# Variants of a minibinder against a putative pre-16S rRNA nuclease

The target is a bacterial putative pre-16S rRNA nuclease.

Target sequence: MGRALALDIGTKRTGAAITDDLNITAQAVGVHATTGYKSELARVRELMEKYEIDTIIIGHPINMNGSKGKRAIACESIARKLERDVKAKVILWDERLTTVEAEEALVETGASRKKRKQIVDQVAAQLILSSWLASGKTPGL

Starting binder sequence: QESKKQRFARMLLNILQKNFAKLPKLKQLLKDFKKLVEDILKKGKVTVDDVIEVIEFFQKIQKKLAQ

Backbone model:
């Protein structure tokens, strides 16, 4: 059984997290600059050379009312292209229950937009992956 | 009704409980995390540093299993 890789795809940076070989934990593996799909594909292939990955989880930044903004549509496009270009199952995963909650908590503290982005970027992919694991796909021991 | 900080802390606790509650070596860490969350939420004003501490504890628990 291969590992799962989660991506938090932003306009300038993408965060990544990967499971352990038992698919129990979610470990952050970096935040990297992105210039478009080609750079995303290169990063995914780099990680797939290092780890046995069979599932890719892409954060799906749907608006709270369920509508899709430009970011959500871009993530859908990247997901379709990854399904075509790599040998892994690709899943879009709703961020409204994880990354948005982190951002909103920080807004309540009065933190600047820059500070909130720094904090959320460090944990976003890990939250996405941990939430997917918690959904019952790989129940805990 | 819960504040956004309370919902975030509860979301993290639920994730950890679903993923790790049955692992005996993490039982005490999950109890400590629950207490941290409860103590922070009883404060009248929750700061950026409080949210960072919650996030760092969440990450610490996951790193302990990877070791």
């Amino acid at each position: 059984m291969g590992r799962a890789l989660a991506l938090d795809i932003g306009t300038k940076r993408t965060g990544a997290a990967i499971t352990d070989d038992l698919n129990i934990t979610a470990q952050a593996v970096g935040v990297h600059a992105t210039t478009g799909y080609k750079s995303e594909l290169a990063r995914v292939r780099e990680l797939m050379e290092k780890y046995e990955i069979d599932t890719i989880i892409i954060g799906h930044p749907i608006n709270m009312n369920g509508s899709k903004g430009k970011r959500a549509i871009a993530c859908e496009s990247i997901a379709r292209k990854l399904e075509r270009d790599v040998k892994a199952k690709v899943i879009l995963w709703d961020e409204r229950l994880t990354t948005v909650e982190a951002e909103e908590a920080l807004v309540e503290t009065g933190a600047s937009r820059k500070k909130r982005k720094q904090i959320v970027d460090q944990v976003a992919a890990q939250l996405i992956l941990s939430s997917w694991l918690a959904s019952g796909k790989t129940p805990g021991l | 009704q819960e504040s956004k900080k309370q919902r975030f802390a509860r979301m993290l606790l639920n994730i950890l409980q679903k993923n790790f509650a049955k692992l005996p070596k993490l039982k005490q860490l999950l109890k400590d995390f629950k207490k941290l969350v409860e103590d922070i939420l009883k404060k009248g004003k929750v700061t950026v540093d409080d949210v960072i501490e919650v996030i760092e504890f969440f990450q610490k628990i996951q790193k302990k299993l990877a070791q």

All structures and outcomes here are computed predictions, not measurements.

## Helices 1 and 3 against the target

Binder V48 rests on target A111, while binder Q62 hydrogen-bonds with target A26, Q27 and S130. Are the helix 3 edits V48N and Q62L predicted to make a weaker binder than the starting design, the first reference?

Yes, far weaker, with no reliable bound structure. Leucine cannot make glutamine's side-chain hydrogen bonds, but either edit could be responsible.

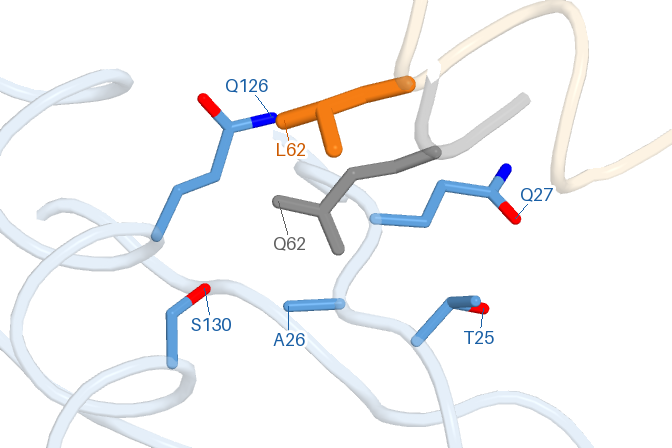
Q62L near target A26, Q27 and S130, with the old side chain gray, the new one orange and target residues blue. The close-ups each come from a single predicted structure, whose polar contacts are dashed; the discussion ignores those that don't recur across predictions.

Binder F8, in helix 1, lies against target E101, A102 and A105. Is the prediction for F8M better, worse or a tie?

Much worse, and the binder's placement becomes uncertain. The broad ring probably covers this alanine patch better than flexible methionine can.

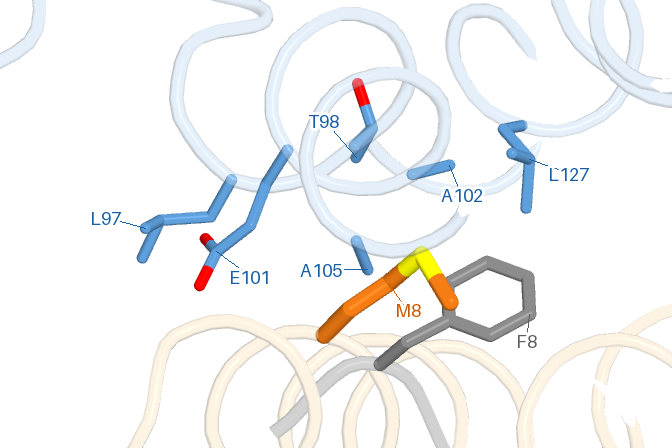
F8M beside target E101, A102 and A105.

Binder R7 forms salt bridges with target E101 and E104, while binder K63 grazes target Q27. Would the binder be expected to bind better or worse after R7N and K63S?

Far worse, with no dependable complex. Losing the positive charge facing two glutamates is the likely cause, though R7N is not tested alone.

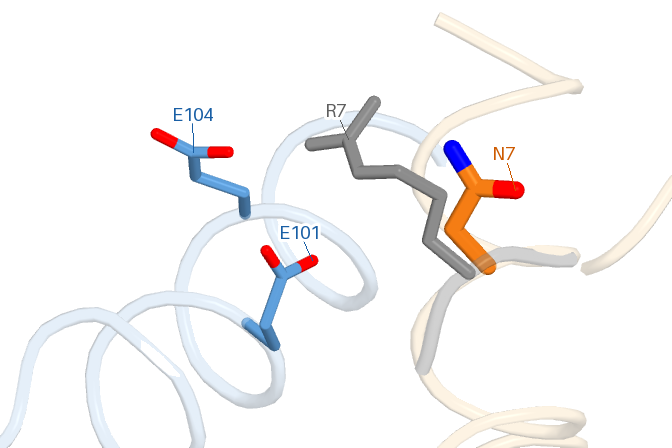
R7N near target E101 and E104, with the variant overlaid on the reference's pose.

In helix 1, binder Q17 has no steady target contact, and F20 leans on target loop residues I24 and T25. What is the expected affinity change with Q17E and F20M?

An increase, and both edits enter the reference. Binder E17 still lacks a steady partner, and M20 touches only target T25. Binder K5, L23 and F58 gain contacts with target T109, I24 and V123, respectively. Removing the ring may let the binder settle more closely, but the added charge could also contribute.

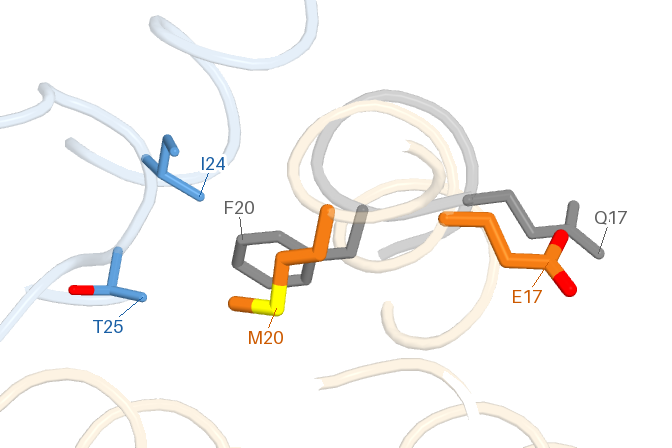
F20M and Q17E, with target I24 and T25.

Binder K5 touches target A105 and T109 and forms a salt bridge with E108. Binder I55 sits on target V123. Do K5R and I55Y leave the target more firmly bound in the prediction than the reference does?

No, far less firmly, and no clear binding arrangement emerges. Both replacements are larger, so crowding at either site is plausible.

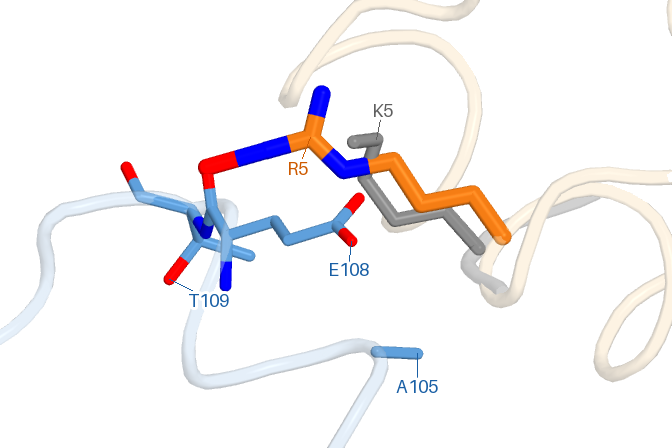
K5R beside target A105, E108 and T109.

In helix 1, binder K4 lies along target E104 and E108, and binder I15 meets target S130, S131 and A134. Do K4N and I15Q weaken predicted binding?

Yes, greatly, leaving the bound structure uncertain. The cost may come from losing a positive charge near acidic residues, making a packing residue polar, or both.

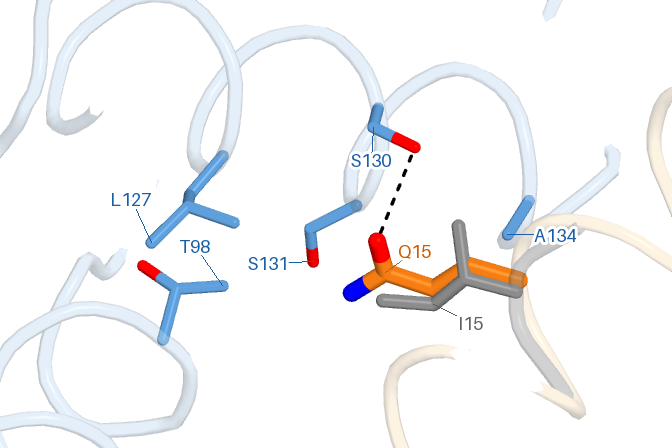
I15Q near target S130, S131 and A134.

## Along helix 3

Binder Q62 hydrogen-bonds with target A26, Q27 and S130, while binder L65 covers target I24 and T25. Does the Q62N, L65G variant compute as better, worse or a tie?

Much worse, without a trustworthy pose. Asparagine may be too short to span the same partners, while glycine removes packing and can loosen a helix. This pair alone cannot separate those effects.

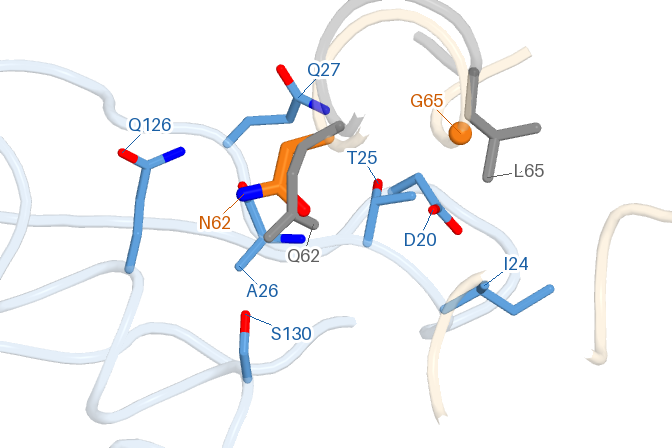
Q62N and L65G near target I24, T25, A26, Q27 and S130, with the variant overlaid on the reference's pose.

Binder K18 touches target A134, and binder F58 nestles against target V123, L127 and S130. Would modelled binding be better or worse after K18R and F58G?

Far worse, and the binder has no well-defined placement. K18R preserves the charge, so the likelier culprit is F58G, which strips away a large hydrophobic side chain.

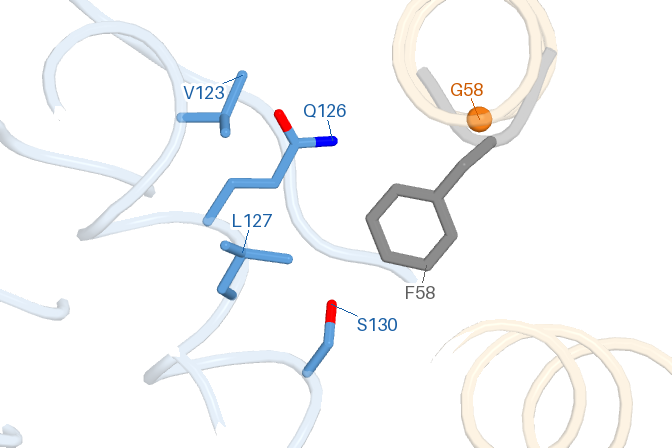
F58G facing target V123, L127 and S130.

Binder I52 rests against target I119. What affinity change is expected from I52R?

A large decrease, with no reliable complex to inspect. A long, positive side chain may fit poorly here or be repelled by nearby target K115.

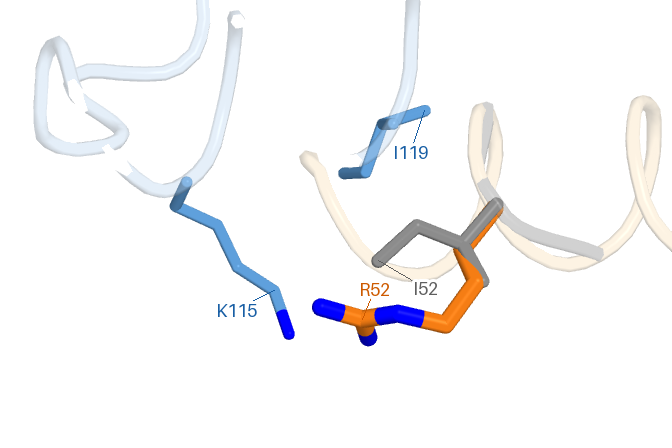
I52R near target K115 and I119.

## The two ends of the interface

Binder K5 contacts target A105, E108 and T109, including a salt bridge to the glutamate. Is K5A predicted to hold the target more firmly than the reference does?

Yes, more firmly, and this variant becomes the reference. Binder A5 keeps the contact with target A105 and the backbone hydrogen bond to E108. The salt bridge disappears, as do contacts from binder positions 5 and 48 to target T109. Alanine's small size and preference for helices may outweigh these losses.

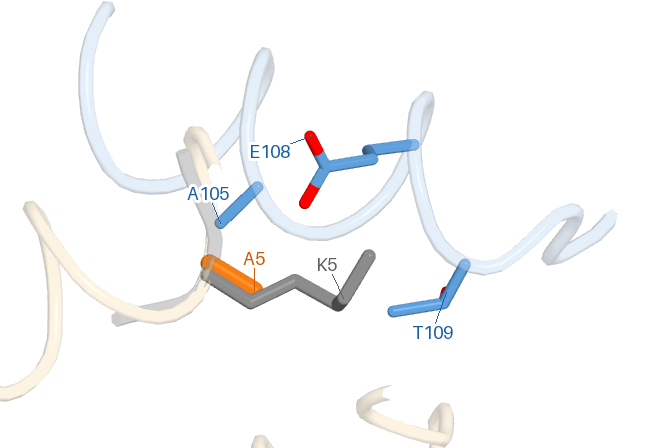
K5A beside target A105, E108 and T109.

Binder loop residue V46 brushes target T109, while binder Q62 links target A26, Q27 and S130. Do V46Q and Q62T make a weaker binder in the prediction?

Yes, much weaker. Binder Q46 remains peripheral. Binder T62 hydrogen-bonds to target A26 and Q126, but not Q27 or S130. Other contacts shift: binder V51 gains target A105, for example, while binder S3 loses its hydrogen bond to target E108. Short, branched threonine probably cannot reproduce glutamine's bridge, though V46Q may contribute.

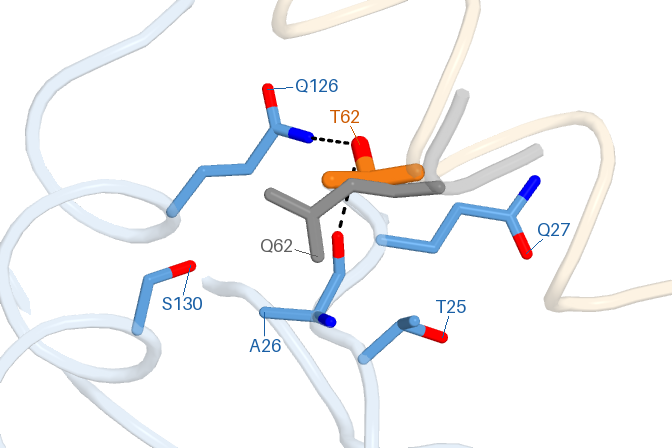
Q62T among target A26, Q27, Q126 and S130.

Binder M20 touches target T25, and binder L65 touches target I24 and T25. Is the prediction for M20L with L65G better, worse or a tie?

Better, so both edits join the reference. Binder L20 now meets target I24, while binder G65 only skims target T25. Leucine against isoleucine is a plausible hydrophobic gain, although neither edit is isolated. Glycine's acceptance here also suggests that Q62N drove the earlier loss with L65G.

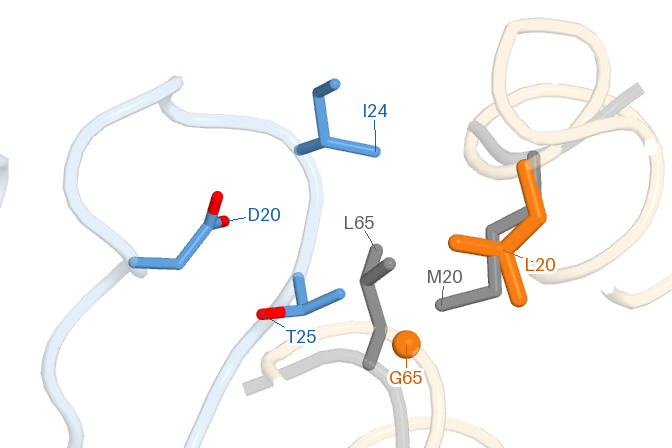
M20L and L65G beside target I24 and T25.

## Around the target's helices

Binder I52 contacts target I119, and binder F58 contacts target L127. Would the binder be expected to bind better or worse after I52D and F58Y?

Neither: it should be similar, and the reference stays. Binder D52 still touches target I119. Binder Y58 lies against target V123, Q126 and L127 and hydrogen-bonds to S130 and the Q126 backbone, while binder Q62 loses its bond to target S130. Gains and losses may cancel.

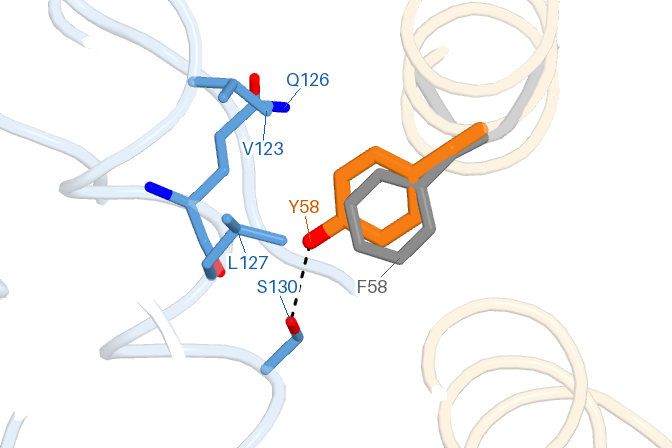
F58Y facing target V123, Q126, L127 and S130.

In the reference, binder Q62 hydrogen-bonds with target A26, Q27 and S130. What is the expected affinity change for Q62R?

A large decrease. Binder R62 touches target T25 and A26 and keeps the bond to S130, but loses those to A26 and Q27. This single edit supports the inference that the site needs glutamine's particular length and amide group.

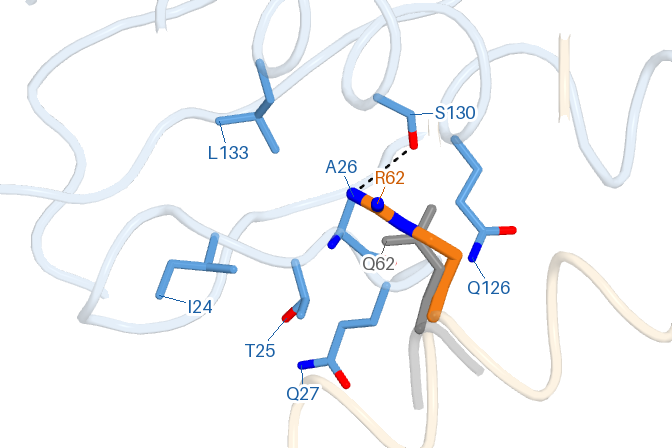
Q62R near target T25, A26, Q27 and S130.

Binder K63, in helix 3, scarcely reaches target Q27. Does K63A give a firmer predicted hold than the reference?

No, about as firm, and the edit is not kept. Binder A63 is just as marginal, and binder Q59 adds packing against target Q126. The lysine appears to contribute little.

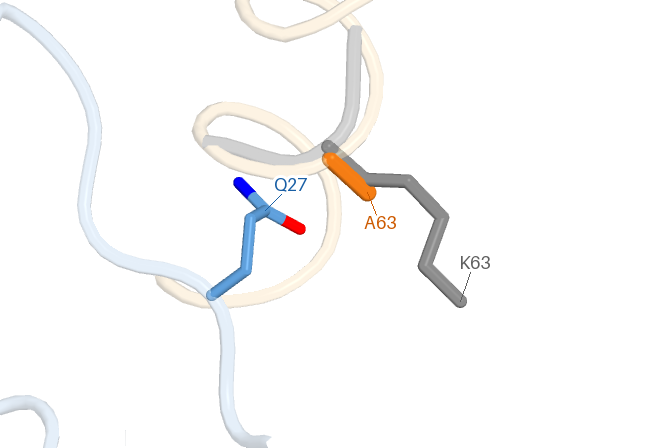
K63A beside target Q27.

Binder A5 sits on target A105. Binder N19 touches target L133 and A134 and hydrogen-bonds to the backbone of S130 and A134. Do A5R and N19L weaken computed binding?

Yes, sharply. Binder R5 forms a salt bridge with target E108, while binder S3 loses its bond to that residue. Binder L19 touches target S130, L133 and A134 but makes neither hydrogen bond. Those missing bonds may explain the loss, as may bulk at binder position 5.

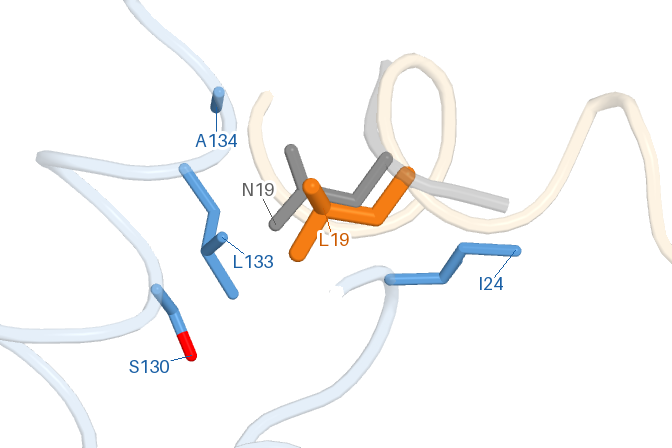
N19L against target S130, L133 and A134.

Binder M11 lies on target T98 and E101, and binder I52 on target I119. Does the M11R, I52T variant compute as better, worse or a tie?

Roughly a tie, leaving the reference unchanged. Binder R11 hydrogen-bonds to the target's L97 backbone and forms a salt bridge with E101, while binder R7 loses its own bridge to that glutamate. Binder T52 hardly reaches target I119. Trading one salt bridge for another may bring little net benefit.

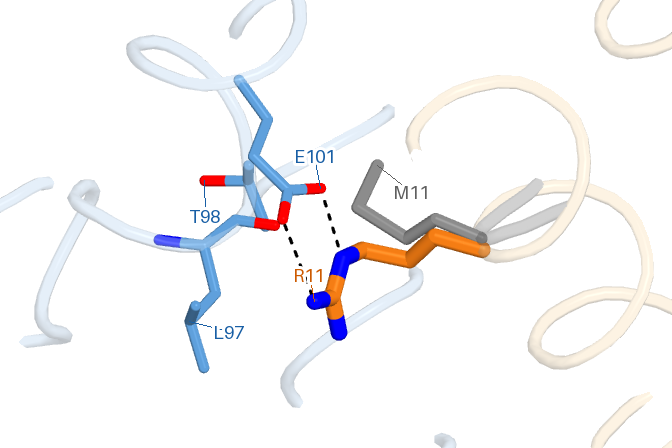
M11R near target L97, T98 and E101.

## The whole interface

The best design carries K5A, Q17E, F20L (by way of methionine) and L65G. It is predicted to bind far better than the start, with a confidently modelled interface.

Final binder sequence: QESKAQRFARMLLNILEKNLAKLPKLKQLLKDFKKLVEDILKKGKVTVDDVIEVIEFFQKIQKKGAQ

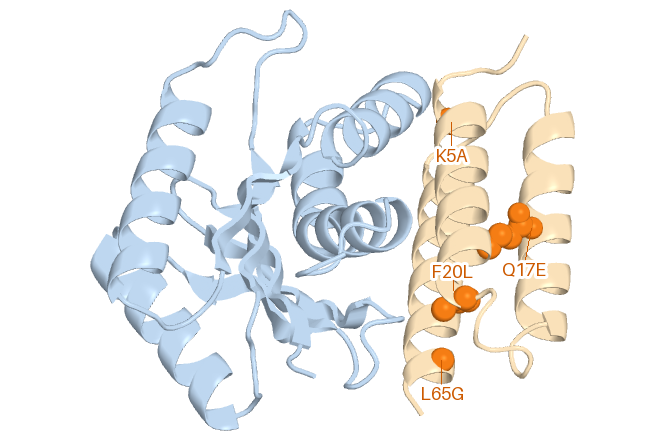
The final complex, with the target pale blue, the binder pale orange and side chains that differ from the start as orange spheres.

The predictions favor a binder that presents helices 1 and 3, combining hydrophobic packing with well-placed hydrogen bonds. Single edits give the clearest support to an aromatic F8 over target A102 and A105, a small A5 beside target A105, and Q62 bridging target A26, Q27 and S130.

Paired edits suggest, less certainly, keeping the binder's positive K4 and R7 near the target's glutamates, hydrophobic I15 and I55, an aromatic ring at 58, and N19 for bonding to the target's backbone. They also favor leucine at binder position 20, facing target I24.

Binder position 63 tolerates alanine, and within the pairs tried, position 11 accepts arginine and position 52 accepts aspartate or threonine. The predictions disfavor arginine at 52 and every tested replacement of Q62, and they do not reliably reward an extra salt bridge or hydrogen bond that displaces an existing one.